# Minibinder designs against a Bacillaceae COQ10 START domain protein

The target was the coenzyme Q-binding protein COQ10 START domain-containing protein from Bacillaceae.

Target sequence: MKIYTMENSLIVNAPISEVWEFFSNPNNLAVLTPPKFKLQFVQEPPSSMLTGQRISYSLSPFPGFRTRWEGEIKEVAKLKRFIDEQQKGPFAYWRHEHLFFHNEEGTEVRDHLQYALPFGAIGTAFHPFVKGKMTEMFTYRNDKVKKIFS

Starting binder sequence: EDEFAELEEFVEGLSREELKARAREMRRALREFRENASKYGNPEFARYYERYARVFLRFARKILEQ

The predicted pose of the binder on its target:
Amino acid sequence: MKIYTMENSLIVNAPISEVWEFFSNPNNLAVLTPPKFKLQFVQEPPSSMLTGQRISYSLSPFPGFRTRWEGEIKEVAKLKRFIDEQQKGPFAYWRHEHLFFHNEEGTEVRDHLQYALPFGAIGTAFHPFVKGKMTEMFTYRNDKVKKIFS
Amino acid sequence: EDEFAELEEFVEGLSREELKARAREMRRALREFRENASKYGNPEFARYYERYARVFLRFARKILEQ
Repeated sequence: MKIYTMENSLIVNAPISEVWEFFSNPNNLAVLTPPKFKLQFVQEPPSSMLTGQRISYSLSPFPGFRTRWEGEIKEVAKLKRFIDEQQKGPFAYWRHEHLFFHNEEGTEVRDHLQYALPFGAIGTAFHPFVKGKMTEMFTYRNDKVKKIFS
Repeated sequence: EDEFAELEEFVEGLSREELKARAREMRRALREFRENASKYGNPEFARYYERYARVFLRFARKILEQ
């Protein structure tokens, strides 16, 4: 199983407590997801994040395909990081580490994403397209966060 | 048609050499996928990825035969 990685980093001009509070509220996932993916929660998630928590939603990751996605919060270290992993969804593997650092410019938010595509050689052949879509999602998220904390 | 607009744009953005290489890889991948289809645990996702591969090859053929 081939594991791909993606990294993202953003400096937010706001205190780490405010940035953490925003990112650690699962309801804000909808704000940070491009509208064309039409994210809908299966059940309203709690407003705070806890280890072991499961979050279920549906979305259209590709044109003409709607699926349910379920993630589990594997770790919450307040003001430092949280980790989510896919339990059900379009990837063969998904582990997303969200890191938070205080600095003189405000708060740095880093993402370390590990993922694998299903279905062997088909997944490998489509990886460049999938990577492009993942890049689009992080670009949207970065722009949205900058506007929210501007 | 709109379902695959992003894929068509991606295919159109490849050089001819890149497109030839990816089409060759995709044809091999489809053969392996079909030989192993019963082993996949997510048939809904499997059908979608197979359809996507076939559409990719249709766009590739259209361009490479020009």

All structures and outcomes reported here were predicted by a model, and none was measured experimentally.

## 1. p.Tyr48Gln

The swap replaced an aromatic residue in binder helix 3 with a smaller, polar one. The starting design could not be placed reliably on the target, so Tyr48 had no assignable contacts. The change was predicted to be neutral. Placement stayed uncertain, and the starting design remained the current lead.

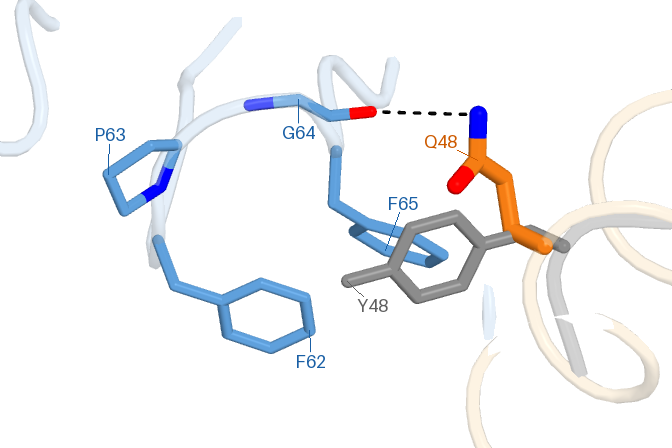
Binder swap p.Tyr48Gln near target Phe62, Pro63, Gly64 and Phe65, with the old side chain gray, the new one orange and target residues blue. Only one of the repeated predictions is pictured each time, with dashes for its possible hydrogen bonds; the text counts only contacts that most of the models share.

## 2. p.Phe45Leu

Binder Phe45, also in helix 3 and without assignable contacts, became leucine. Predicted binding was greatly improved, and this design became the current lead. The binder now had a defined position, with Leu45 against target Phe65, Pro90 and Phe119. A branched aliphatic side chain probably fitted among these nonpolar loop residues more easily than a broad, rigid ring.

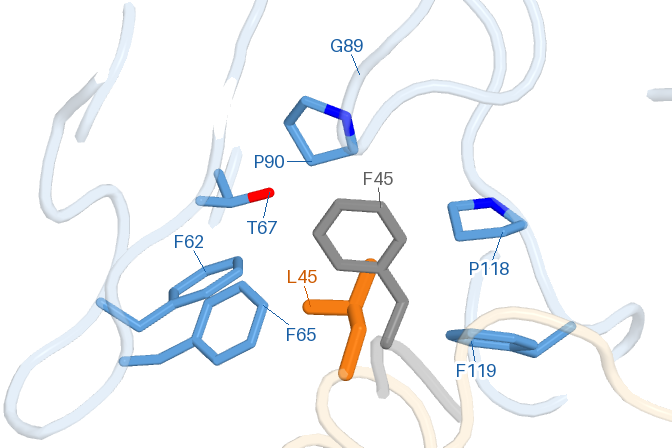
Swap p.Phe45Leu among target Phe62, Phe65, Pro90 and Phe119.

## 3. p.Asn42Asp

This swap put a negative charge on binder loop residue Asn42, which grazed target Phe119. It was predicted to weaken binding and was not kept. Asp42 made the same marginal contact. Binder Glu3 reached target Gly64, but binder Tyr49 and Ala53 lost target Gly123 and Ile122, respectively. The charge may have disturbed the loop and shifted the following helix.

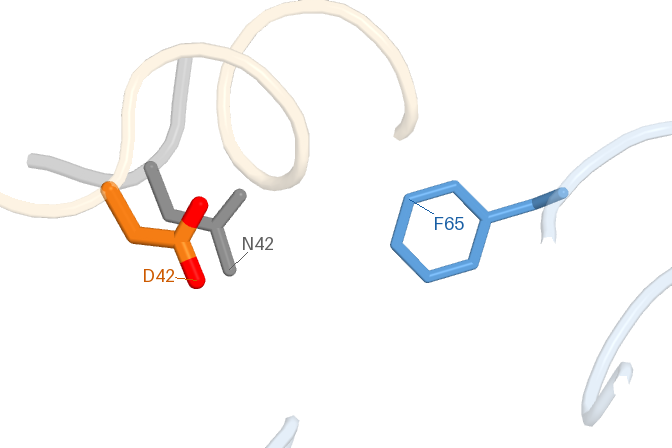
Swap p.Asn42Asp with target Phe65.

## 4. p.Phe10Leu

In binder helix 1, Phe10 rested against target Pro128 and Phe129. Its replacement by leucine was predicted to be deleterious, leaving the current lead in place. The model no longer settled on a binding position. Leucine is hydrophobic but probably lacked the broad face needed to cover the two target rings.

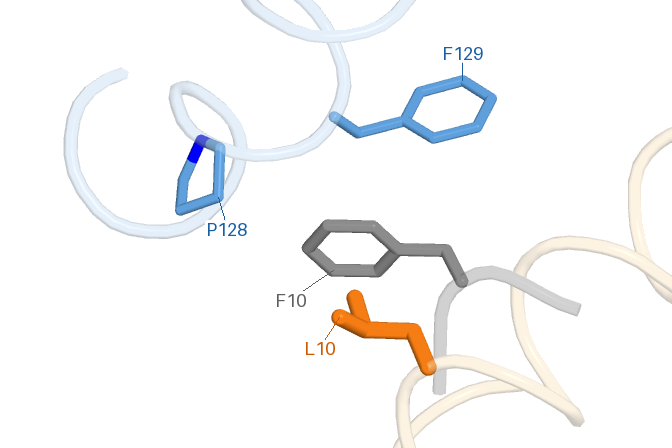
Swap p.Phe10Leu beside target Pro128 and Phe129.

## 5. p.Tyr40Leu

Leucine replaced binder Tyr40, a loop residue lying against target Phe119. Predicted binding was reduced, and tyrosine was retained. The arrangement of the complex became uncertain, which suggested that the reach or flat ring of tyrosine helped hold this loop against the target phenylalanine.

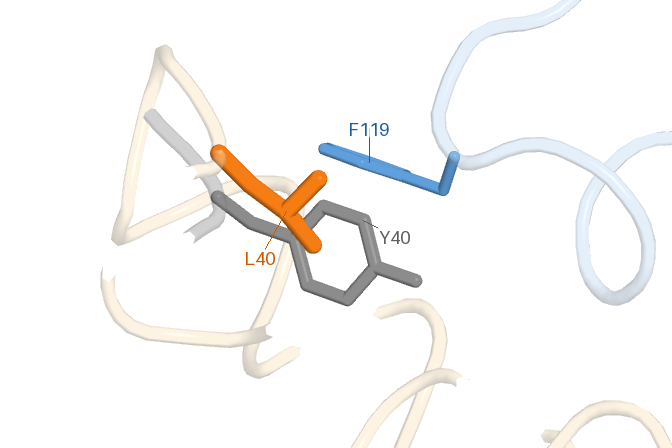
Swap p.Tyr40Leu beside target Phe119.

## 6. p.Leu7Phe

Binder Leu7, in helix 1, made only slight contact with target Phe129. Enlarging it to phenylalanine gave a predicted loss, and the swap was dropped. Phe7 met target Phe126 and Phe129, but binder Glu6 lost target Phe129 and binder Tyr49 lost target Gly123. The ring apparently made its own contacts at the expense of the surrounding fit.

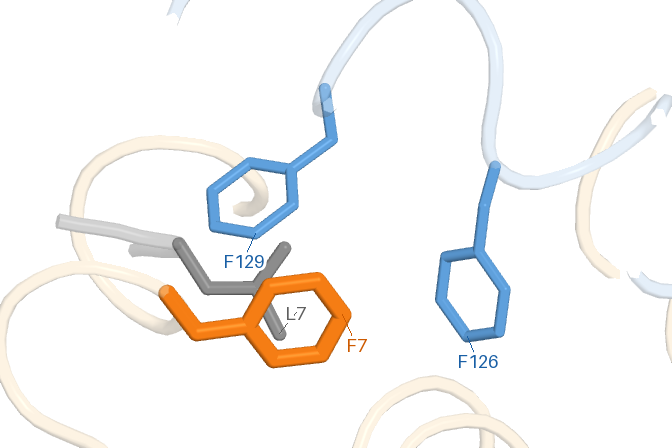
Swap p.Leu7Phe beside target Phe126 and Phe129.

## 7. p.Glu6Val

Valine replaced Glu6 in binder helix 1. The glutamate formed salt bridges with target Lys36 and Lys133, touched Phe129 and lay near the like-charged Glu136. The swap was predicted to weaken binding sharply and was discarded. No reliable binding position remained. Losing the salt bridges probably outweighed any relief of repulsion, and valine also favors helices less than glutamate does.

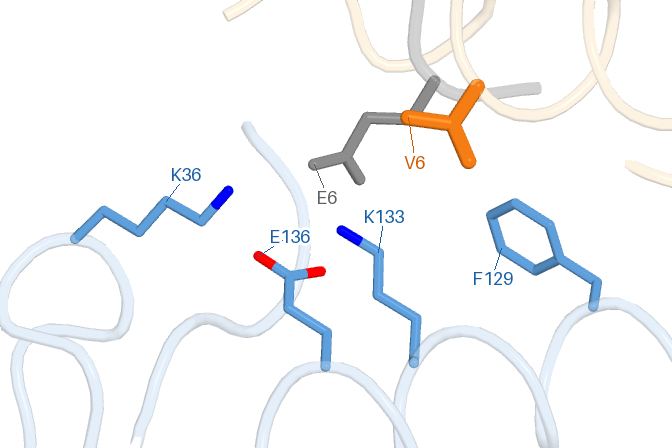
Swap p.Glu6Val near target Lys36, Phe129, Lys133 and Glu136.

## 8. p.Phe33Pro

Phe33, in binder helix 2, contacted target Phe119 and Ile122. Changing it to proline produced a large predicted loss, so the current lead stood. The binder could no longer be placed with confidence. Proline removed a large hydrophobic surface and, lacking a backbone amide hydrogen, may also have disrupted the helix; these effects could not be separated.

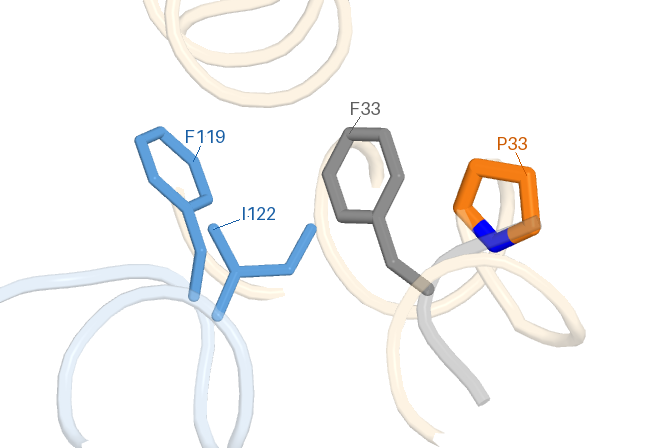
Swap p.Phe33Pro beside target Phe119 and Ile122.

## 9. p.Tyr48Arg

In the current lead, binder Tyr48 lay along target Phe62, Gly64 and Phe65 and hydrogen-bonded to the Pro63 backbone. Arginine at this position was predicted to be deleterious and was not adopted. It kept target Phe65 and bonded to the Arg66 backbone instead. Binder Tyr49 gained a hydrogen bond to the target Pro90 backbone but lost Gly123, while binder Glu6 and Ala53 lost target Phe129 and Ile122, respectively. The new bonds evidently did not compensate for the lost packing.

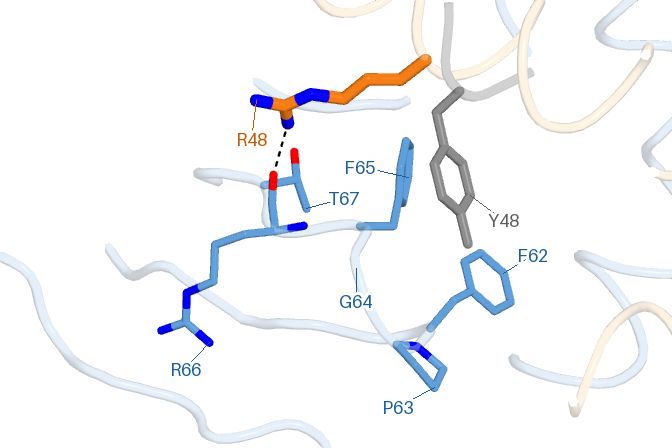
Swap p.Tyr48Arg along the target loop from Phe62 to Thr67.

## 10. p.Arg22Phe

Arg22, in binder helix 2, leaned on target Pro128. With phenylalanine in its place, predicted binding was greatly reduced, and the design was set aside. The model found no dependable placement. Although aromatic rings often pair well with proline, this site may have needed the long, flexible arginine side chain.

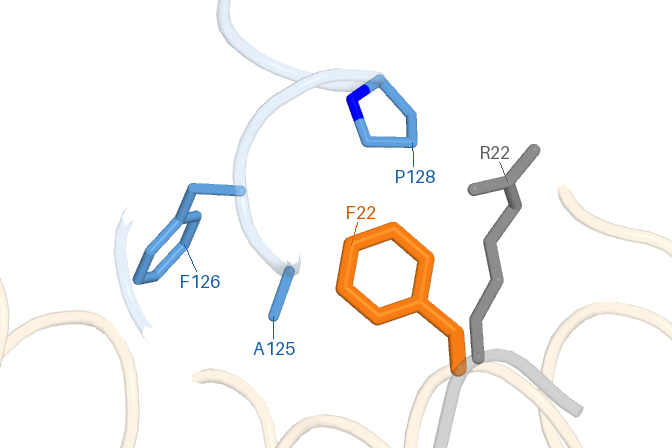
Swap p.Arg22Phe near target Ala125, Phe126 and Pro128.

## 11. p.Arg22Lys

Lysine preserved the positive charge of binder Arg22, the partner of target Pro128. The result was a predicted loss, and arginine stayed. Lys22 only brushed target Ala125 and Pro128. Binder Glu6 lost its salt bridge to target Lys36, and binder Phe10 lost target Phe129. Charge alone seemed insufficient, perhaps because the flat guanidinium group of arginine provided useful contact surface.

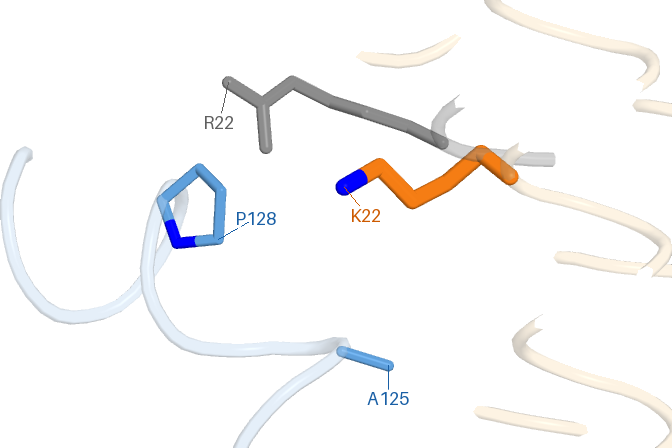
Swap p.Arg22Lys beside target Ala125 and Pro128.

## 12. p.Leu45Ala

Binder Leu45, seated among target Phe65, Pro90 and Phe119, was shortened to alanine. This was predicted to be strongly deleterious, and leucine was kept. The complex lost its defined arrangement. Together with the phenylalanine of the starting design, this pointed to a size preference: alanine probably left a gap, whereas the ring was too bulky or wrongly shaped.

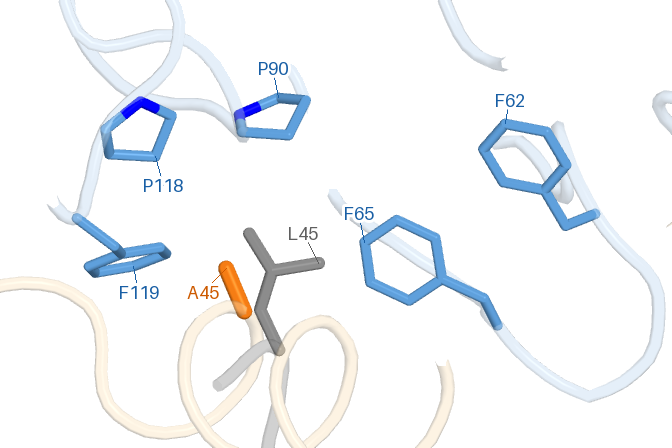
Swap p.Leu45Ala among target Phe62, Phe65, Pro90, Pro118 and Phe119.

## 13. p.Phe10Trp

Binder Phe10, in contact with target Pro128 and Phe129, was enlarged to tryptophan. The swap was predicted to strengthen binding and was carried forward in the current lead. Trp10 kept both partners, and binder Ala53 gained target Phe126. The wider indole ring probably covered the patch more fully, consistent with the predicted loss for the smaller leucine.

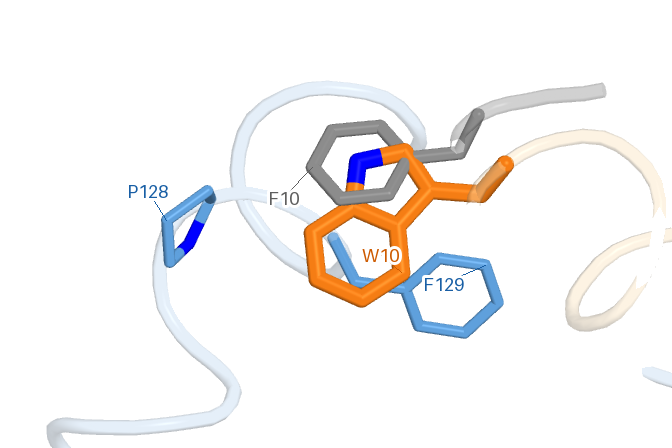
Swap p.Phe10Trp beside target Pro128 and Phe129.

## 14. p.Leu7Ile

Binder Leu7, which now rested against target Phe129, was replaced by its isomer isoleucine. A large predicted gain made this design the current lead. Ile7 kept Phe129, while binder Trp10 added target Phe126 and binder Tyr48 added target Gly64. Branching closer to the backbone may have let neighboring residues settle against the target, although these modest contact changes did not fully explain the size of the gain.

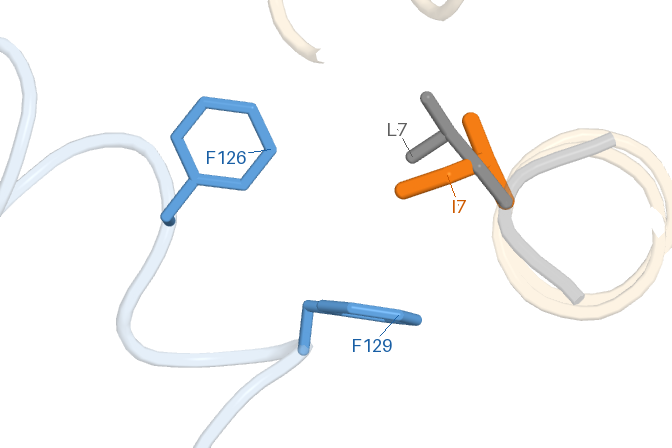
Swap p.Leu7Ile beside target Phe126 and Phe129.

## 15. p.Glu32Trp

Tryptophan replaced Glu32 in binder helix 2, which lightly touched target Ala121. Predicted binding was sharply reduced, and the swap was not retained. Trp32 engaged target Phe119 and Ile122. Binder Arg28 also gained target Ile122, and binder Ala29 and Phe33 gained target Phe126. However, binder Glu6 and Ile7 both lost target Phe129, and Glu6 moved away from target Glu136. The bulky ring probably tilted the binder toward helix 2, loosening the contacts of helix 1.

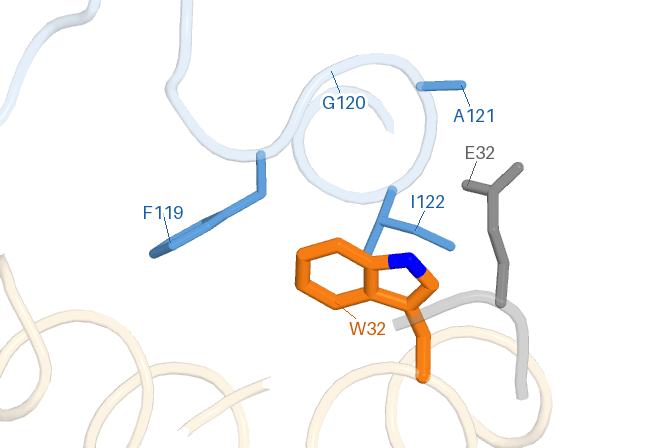
Swap p.Glu32Trp near target Phe119, Gly120, Ala121 and Ile122.

## 16. p.Arg22Leu

Binder Arg22, still against target Pro128, was changed to leucine. The swap was predicted to weaken binding, so the current lead was unchanged. Leu22 contacted target Ala125 instead, and binder Phe33 lost target Phe119. Since aromatic, aliphatic and charged replacements all fell short, the combined length and flat tip of arginine probably mattered.

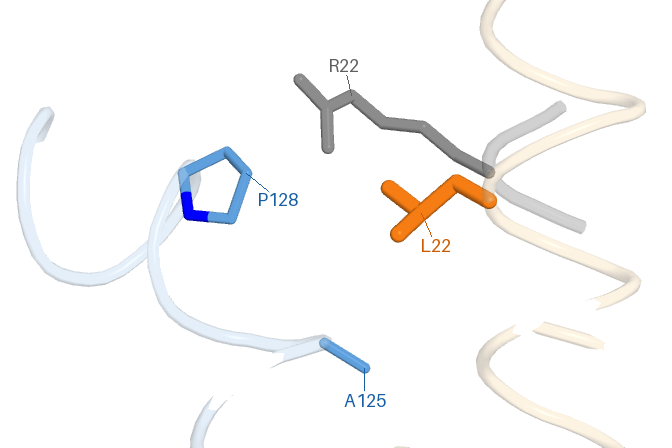
Swap p.Arg22Leu beside target Ala125 and Pro128.

## 17. p.Trp10Leu

Leucine replaced binder Trp10, which spanned target Phe126, Pro128 and Phe129. The predicted loss was large, and tryptophan remained. As in design 4, leucine left the binding position unresolved. The order of tryptophan, then phenylalanine, then leucine suggested that this patch rewarded a broad aromatic surface.

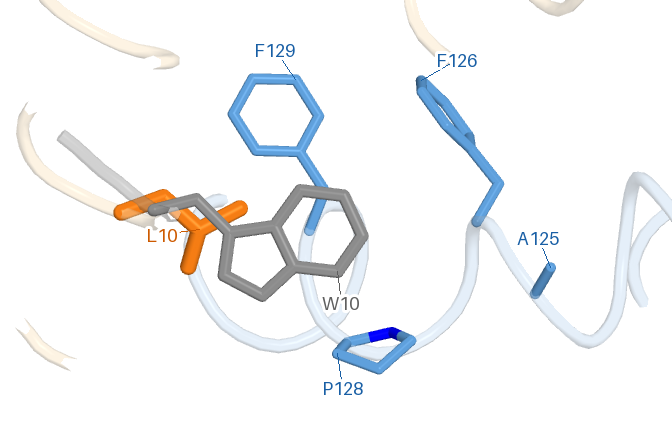
Swap p.Trp10Leu near target Ala125, Phe126, Pro128 and Phe129.

## 18. p.Tyr52Ile

Tyr52, in binder helix 3, bridged target Phe62 and Phe126. Isoleucine here was predicted to be strongly deleterious and was not kept. Ile52 reached only Phe126. Binder Tyr48 shifted its packing and hydrogen bond from target Gly64 to Pro63 and also met Phe62, while binder Tyr49 lost target Pro118. The shorter side chain probably could not span both phenylalanines, and the nearby tyrosines rearranged.

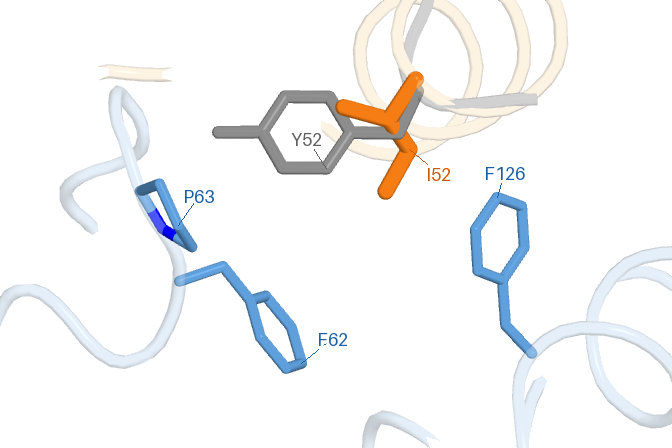
Swap p.Tyr52Ile near target Phe62, Pro63 and Phe126.

## Final design and target preferences

Design 14, carrying p.Leu7Ile + p.Phe10Trp + p.Phe45Leu, was the best overall. Its interface was modelled with confidence, and its predicted binding was greatly improved over the start.

Final binder sequence: EDEFAEIEEWVEGLSREELKARAREMRRALREFRENASKYGNPELARYYERYARVFLRFARKILEQ

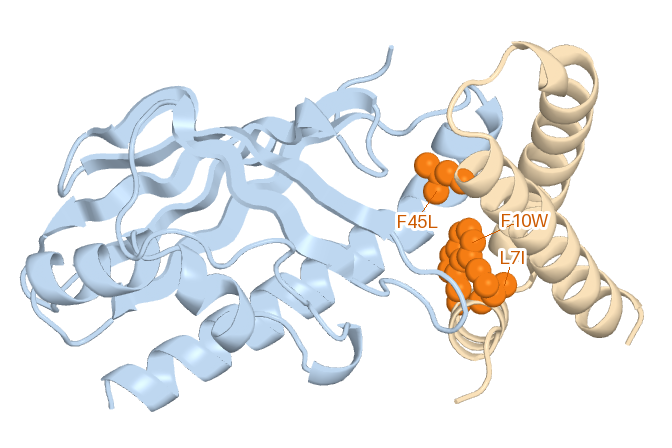
The final complex, with the target pale blue, the binder pale orange and side chains that differ from the start as orange spheres.

The predictions favored a largely hydrophobic interface, with side chains matched in shape to each site. Around target Phe126, Pro128 and Phe129, they favored a broad aromatic at binder position 10, compact isoleucine at 7 and arginine at 22. Binder Glu6 supplied a negative charge for target Lys36 and Lys133.

Among target Phe65, Pro90 and Phe119, the preference was for medium-sized leucine at binder position 45. Aromatics were favored at binder positions 33 and 40 against target Phe119, at 48 along the target Gly64–Phe65 loop, and at 52 between target Phe62 and Phe126. Binder Tyr49 lay across target Pro118, Phe119, Ile122, Gly123 and Phe126, but was never swapped.

The predictions disfavored bulky rings at binder positions 7, 22, 32 and 45, aliphatic replacements for the interface aromatics, aspartate at 42 and proline within helix 2. New local contacts were not enough when they came with lost packing elsewhere, particularly between binder helix 1 and target Phe129.